The target was a DUF3876 domain-containing protein from Bacteroidales.

Target sequence: MNYTSALIEQLKKDPRFNLLGSWKNCLNDKAIDINIHSAHFYIFLFSDDENVDFMEESELYPLHFDRENSVFYFYRQGIRTELLIQLEDGNVFLQLFADSFGAYKLTKKALSEYTDFSLE

Starting minibinder sequence: SNLPMTMEQKRAVFKTYLLAKHLLEQAKASPEQMRKVEEMKRELKAAKNFDEALRAIEKYRPYLKQ

Co-folded model of the target and the binder:
Amino acid sequence: MNYTSALIEQLKKDPRFNLLGSWKNCLNDKAIDINIHSAHFYIFLFSDDENVDFMEESELYPLHFDRENSVFYFYRQGIRTELLIQLEDGNVFLQLFADSFGAYKLTKKALSEYTDFSLE
Amino acid sequence: SNLPMTMEQKRAVFKTYLLAKHLLEQAKASPEQMRKVEEMKRELKAAKNFDEALRAIEKYRPYLKQ
């Protein structure tokens, strides 16, 4: 998909634009990618464990922003999972507020890599 | 290349599957289209390298459009 200059500038103003990239869990082999496709933001949940069936353990959800409460969220099986950016010791973390997720460290900032590979 | 896919390549390939499935579900695609996306998933799982995965994506691309 070819984005117009106006659309790109609008996307850069969206708070979710700051989340684009790859994130790795601080404690386990879980990972997150946040990407744009067709002007929508998506969160992908992966495992980096080579022994896990990568194709069966991965999930995709639309990523939303709650402007009233300044919090990012997605729904997983009907359950609202909230996320916040945190800065600590020069590192950028994504904190998910559900018992099984925890904190993810930004490992790679990526804007359009996967849109070029997409179904378009 | 005949080299095994890197983790980054595997993620890109599987994101293609996840997005295709999601978009077809949102469009309420036919059972036939949904079967085609699941066929693509199986070929992507069986791919030995990135080139095989790309060929599978191109093979199924016509079936995945709305």

Nothing here was measured experimentally: all structures and effects on binding are computational predictions.

## Variant 1: Arg11Tyr

Substituting Arg11Tyr in the binder's first helix lowered predicted affinity. The arginine had formed salt bridges with target Asp33 and Asp48 while resting against Phe46 and Phe54. Tyrosine kept the aromatic contacts and hydrogen-bonded to the backbone of target Ser47, but a neutral ring probably could not replace a positive charge between acidic residues. The starting design remained the template for further substitutions.

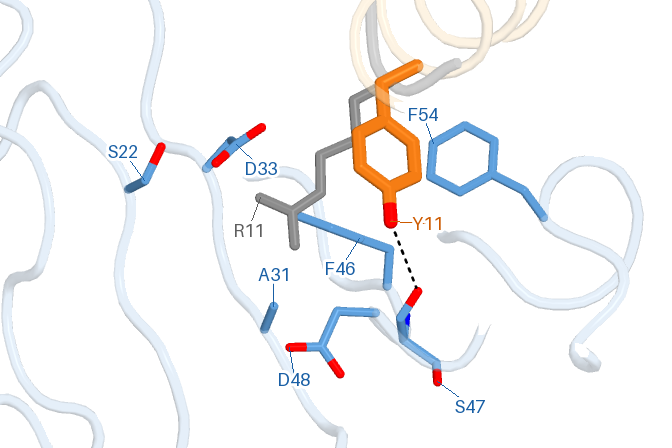
Arg11Tyr near target Asp33, Phe46, Asp48 and Phe54, with the old side chain gray, the new one orange and target residues blue. Throughout, dashed lines are the polar contacts of just the one model drawn; some don't hold up in repeat predictions, and the text doesn't count them.

## Variant 2: Lys45Leu and Leu54Gly

With Lys45Leu in helix 2 and Leu54Gly in helix 3, the binder ranked about level with the template. Leu45 still touched target Met55 but gave up the lysine's salt bridges to Asp53 and Glu56, while Gly54 lost the leucine's contact with target Phe117. These interactions seemed dispensable, though opposing effects could have cancelled. Neither substitution was kept.

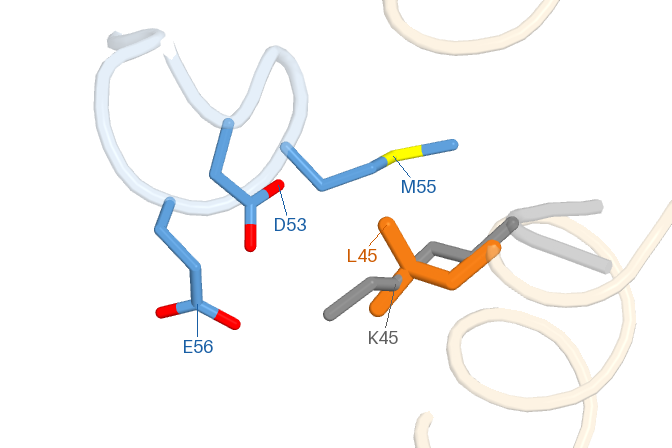
Lys45Leu beside target Asp53, Met55 and Glu56.

## Variant 3: Glu8Ser

Glu8Ser, early in helix 1, left predicted affinity essentially unchanged and was not retained. The glutamate had paired with target Lys108, whereas serine found no lasting partner. Salt bridges exposed to water often contribute little, which may have been the case here.

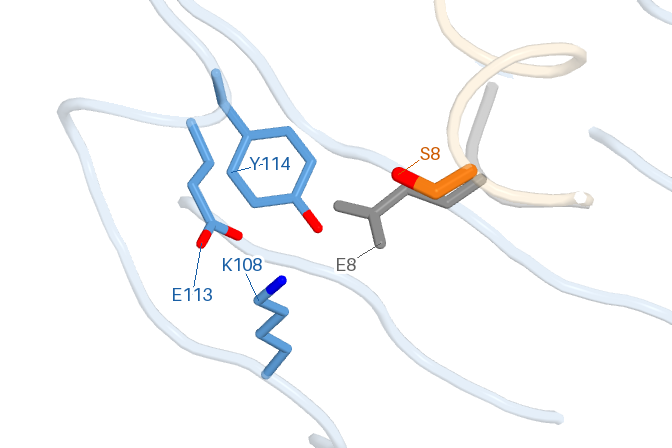
Glu8Ser near target Lys108, Glu113 and Tyr114.

## Variant 4: Val37Leu and Arg61Lys

Combining Val37Leu in helix 2 with Arg61Lys in helix 3 produced a far better predicted binder, which became the template. Neither valine nor leucine at 37 made steady contact with the target. Arg61 had hydrogen-bonded to the backbone of target Ser118, while Lys61 only grazed Glu120. The contacts did not explain the gain, and neither substitution could be credited alone.

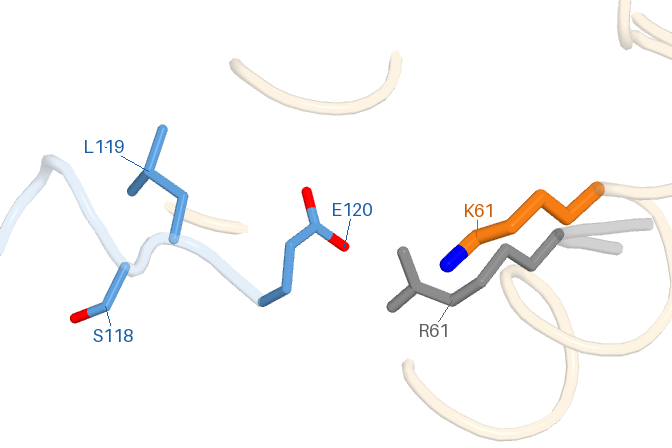
Arg61Lys beside target Ser118, Leu119 and Glu120.

## Variant 5: Tyr17Ser

Tyr17Ser in helix 1 came out far behind in the prediction. The tyrosine ring had lain against target Met55, which the short, polar serine scarcely reached. The binder also shifted on the target, and its Met7 lost contact with target Phe54. The ring probably helped seat the helix by covering the hydrophobic methionine.

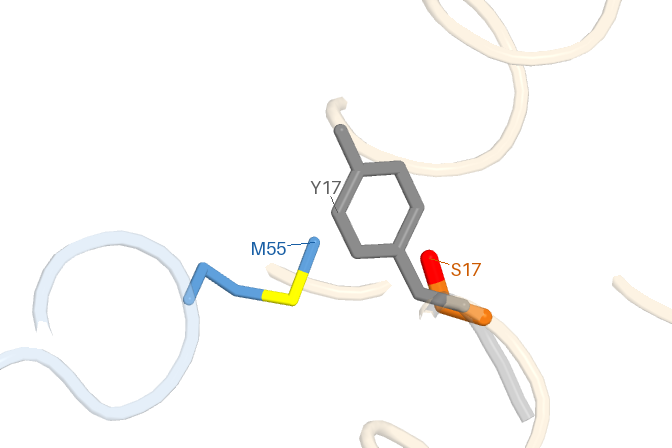
Tyr17Ser next to target Met55.

## Variant 6: Leu19Met and Lys45Tyr

Predicted affinity was much lower with Leu19Met in helix 1 and Lys45Tyr in helix 2. Leu19 had nestled among target His37, Tyr42, Phe44 and Leu60, and the more flexible methionine no longer met Phe44. Tyr45 touched target Asp53 and Met55 but formed no salt bridges. Since variant 2 had tolerated losing that charge, position 19 was the likelier cause, although a bulky ring at 45 could also have hurt.

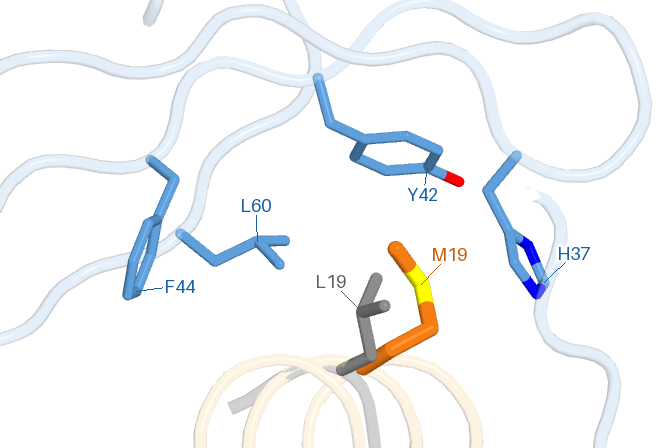
Leu19Met among target His37, Tyr42, Phe44 and Leu60.

## Variant 7: Lys28Gly

The loop substitution Lys28Gly made no appreciable difference to the ranking. Neither residue engaged the target, and loops often accommodate glycine well. Elsewhere, binder Arg11 regained a salt bridge to target Asp33 that had lapsed in variant 4, without evident benefit. The template stayed as it was.

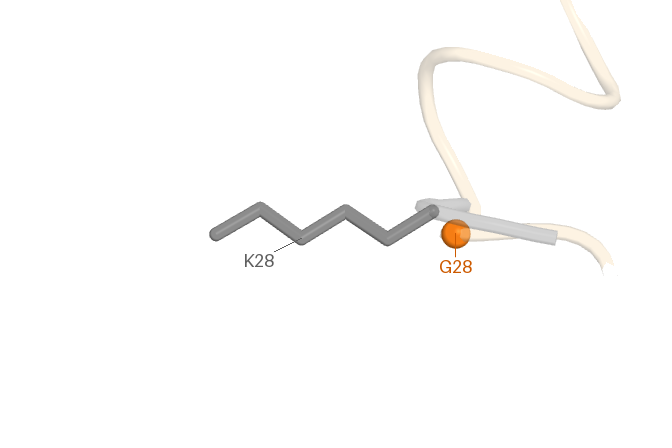
Lys28Gly, with no target residue close enough to be drawn.

## Variant 8: Val13Phe and Leu18Ala

Val13Phe and Leu18Ala, both in helix 1, gave a much poorer predicted binder. Leu18 had reached target Phe44, Ser58, Glu59 and Leu60, of which alanine retained only Leu60. Position 13 traded a faint contact with target Met55 for an equally faint one with Thr115, and the binder moved. Lost hydrophobic packing at 18 was a plausible cause, but the added bulk at 13 was not tested separately.

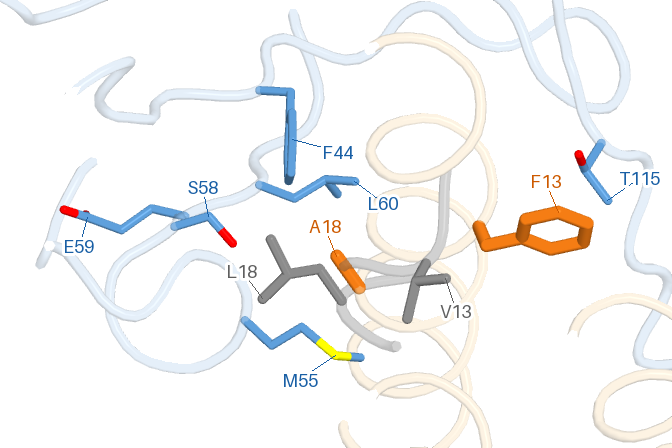
Leu18Ala and Val13Phe with target Phe44, Met55, Ser58, Glu59, Leu60 and Thr115.

## Variant 9: Lys41Leu

The variant carrying Lys41Leu in helix 2 ranked far lower. Lysine had done double duty, laying its carbon chain against target Met55 and pairing its charged tip with Glu56. Leucine lost the salt bridge and only brushed Met55, which also slipped away from binder Tyr17 and Leu44. New contacts from helix 3 did not compensate, suggesting that this site needed both reach and charge.

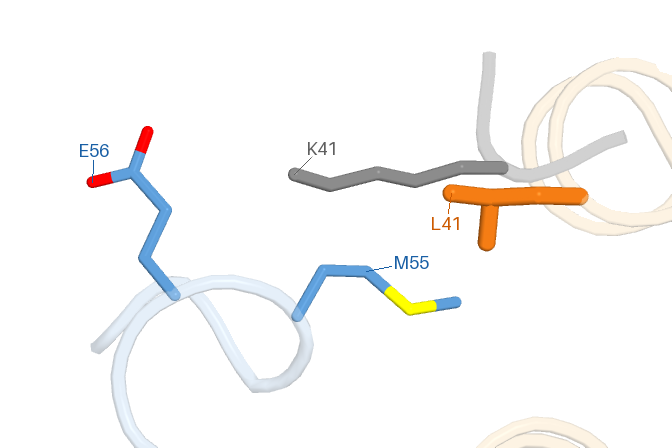
Lys41Leu beside target Met55 and Glu56.

## Variant 10: Arg11Thr and Lys41Ile

Pairing Arg11Thr in helix 1 with Lys41Ile in helix 2 sharply reduced predicted affinity. In this template Arg11 rested on target Phe46, whereas threonine touched Phe44 and Phe54 in a shifted binding position. Ile41 kept the contact with target Met55 but could not form a salt bridge to Glu56. Each position had already fared poorly without its positive charge, so both may have contributed.

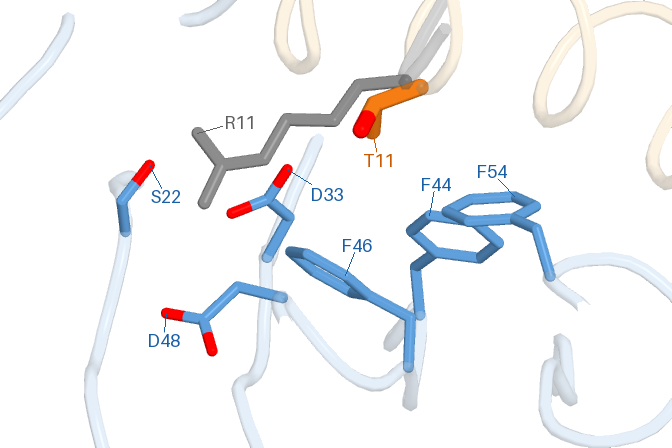
Arg11Thr near target Asp33, Phe44, Phe46, Asp48 and Phe54.

## Variant 11: Pro31Ala and Lys61Arg

Pro31Ala in helix 2, together with the reversion Lys61Arg in helix 3, ranked much like the template and was not adopted. Position 31 made no steady target contact, and arginine at 61 skimmed target Glu120 just as lysine had. This hinted that the gain in variant 4 owed more to Leu37, perhaps through packing within the binder, although the accompanying Pro31Ala left that uncertain.

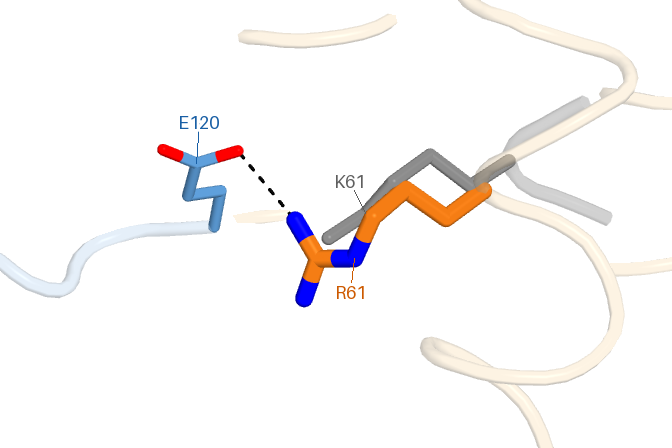
Lys61Arg next to target Glu120.

## Variant 12: Phe14Ala

Phe14Ala in helix 1 came out ahead in the prediction and became the new template. The phenylalanine had touched target Phe46, Phe54, Met55 and Ser58, while alanine reached only Phe54. However, binder Val13 now met target Phe54, and binder Lys15 gained contact with target Phe46. The large ring may have crowded the interface and kept its neighbors from settling, a reminder that a side chain with many contacts is not necessarily helping.

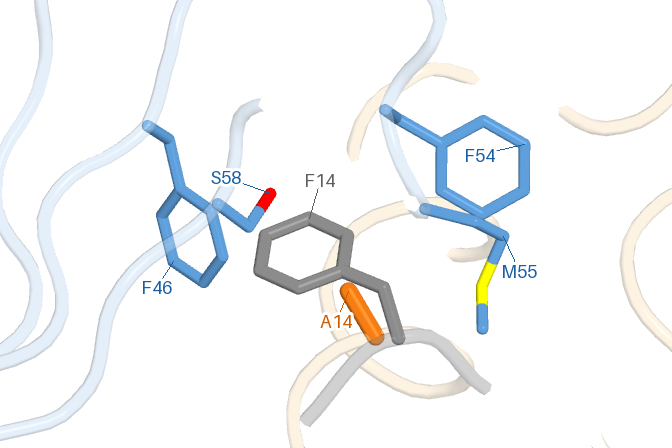
Phe14Ala among target Phe46, Phe54, Met55 and Ser58.

## Variant 13: Lys15Tyr and Glu58Phe

The binder ranked lower with Lys15Tyr in helix 1 and Glu58Phe in helix 3. Lys15 had stretched across target Phe44 and Phe46, forming a salt bridge with Asp33 and a hydrogen bond with Asn35. Tyrosine lost these polar interactions and lay against target Phe44, Leu60 and Tyr114, while binder Leu19 parted from Phe44. Phe58 reached target Phe117, where the glutamate had made no steady contact, but the added hydrophobic surface apparently could not offset the losses.

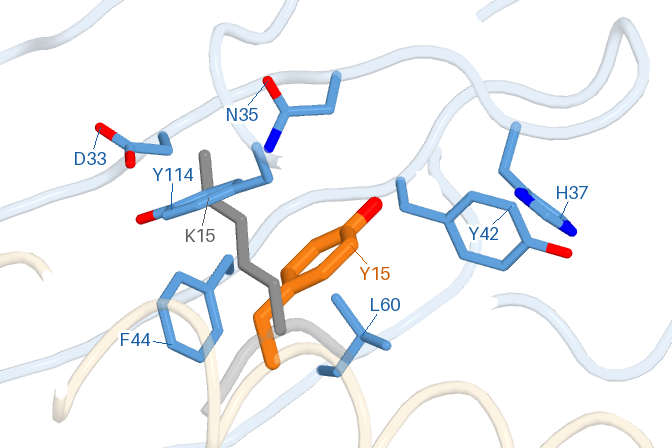
Lys15Tyr near target Asp33, Asn35, Phe44, Leu60 and Tyr114.

## Variant 14: Lys10Met and Lys15Tyr

Lys10Met with Lys15Tyr, both in helix 1, made a poorer predicted binder. Met10 touched target Phe54 as the lysine had. Tyr15 again gave up the bonds to target Asp33 and Asn35, binder Leu19 again lost target Phe44, and this time the binder shifted. A similar setback with a different second substitution pointed to Lys15Tyr as the likely cause.

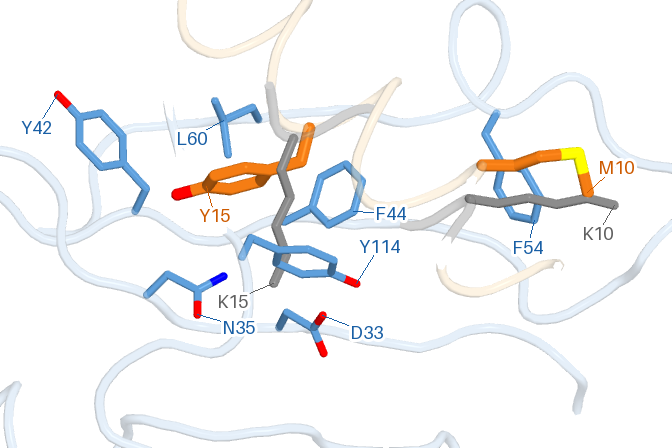
Lys15Tyr and Lys10Met near target Asp33, Asn35, Phe44, Phe54, Leu60 and Tyr114.

## Variant 15: Arg11Gln and Leu19Ile

Arg11Gln and Leu19Ile in helix 1 fell far behind the template in the prediction. Glutamine touched target Phe44 and Phe46 but lacked the arginine's salt bridges to Asp33 and Asp48. Isoleucine, which branches closer to the backbone than leucine, kept target His37 and Leu60 but lost Tyr42 and Phe44. Either the missing charge or the altered shape could have been responsible.

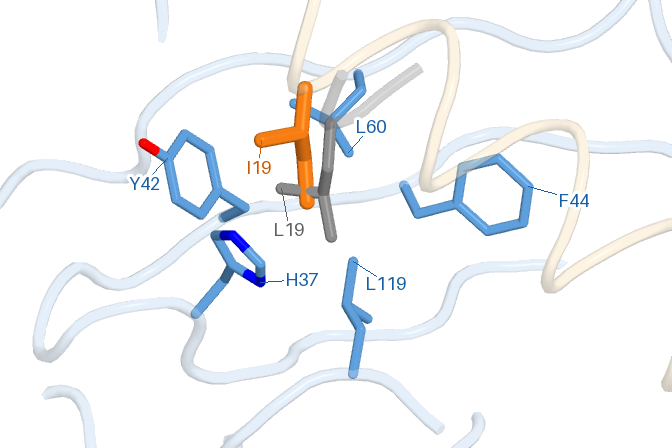
Leu19Ile among target His37, Tyr42, Phe44, Leu60 and Leu119.

## Variant 16: Ala14Tyr and Lys15Ala

Predicted affinity dropped steeply with the neighboring helix 1 substitutions Ala14Tyr and Lys15Ala. Tyr14 added target Met55 to the existing Phe54 contact, while Ala15 kept only target Phe44 and lost the bonds to Asp33 and Asn35. Binder Val13 also lost target Phe54. Renewed crowding at 14 and the missing lysine both fitted earlier results, but their shares could not be separated.

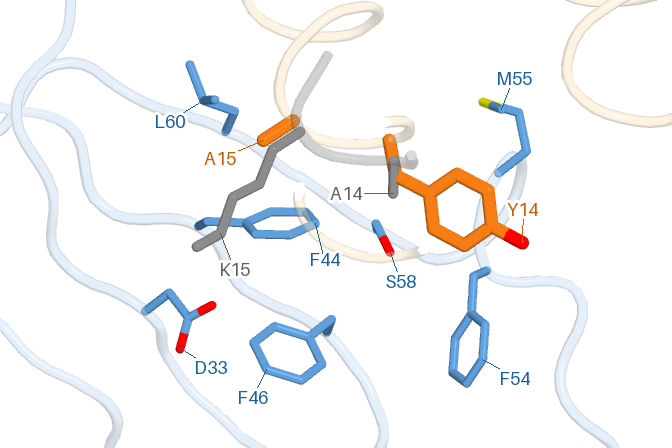
Lys15Ala and Ala14Tyr near target Asp33, Phe44, Phe46, Phe54 and Met55.

## Variant 17: Lys45Arg

Lys45Arg in helix 2 ranked on a par with the template and was not kept. Arginine preserved the salt bridges to target Asp53 and Glu56 and the contact with Met55, as might be expected of another long, positive side chain.

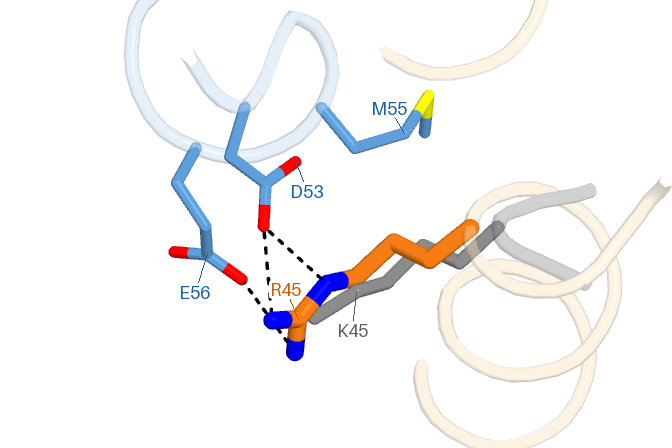
Lys45Arg beside target Asp53, Met55 and Glu56.

## The final design and the target's preferences

The best design was variant 12, carrying Phe14Ala, Val37Leu and Arg61Lys. It was a far better predicted binder than the starting design, and its interface was modelled with confidence.

Final sequence: SNLPMTMEQKRAVAKTYLLAKHLLEQAKASPEQMRKLEEMKRELKAAKNFDEALRAIEKYKPYLKQ

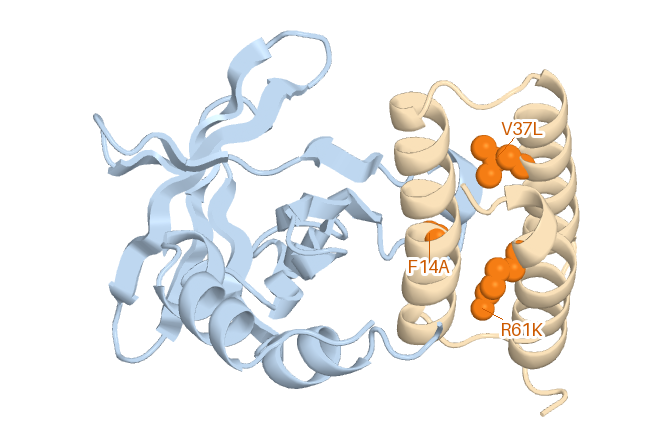
The final complex, with the target pale blue, the binder pale orange and side chains that differ from the start as orange spheres.

The predictions favored an interface carried mainly by helix 1, with long, positive side chains that could cross the target's hydrophobic residues and reach its acidic ones. Binder Arg11 served target Asp33 and Asp48, and binder Lys15 served target Asp33 and Asn35. From helix 2, Lys41 paired with target Glu56. Every variant that put a neutral residue at one of these positions ranked lower.

Hydrophobic positions appeared to need the right size and shape. The predictions favored binder Tyr17 over target Met55, and a small alanine at binder position 14 against target Phe54. They also supported leucines at 18 and 19 against target Phe44 and Leu60, though these were only changed alongside other residues. Leu37 and Lys61 were favored as a pair, for reasons the contacts left unclear, while binder positions 8, 28 and 45 tolerated some change.

On this computed evidence, the things to avoid were removing the positive charge at 11, 15 or 41, placing a large ring at 14, shrinking 17 or 18, and reshaping 19.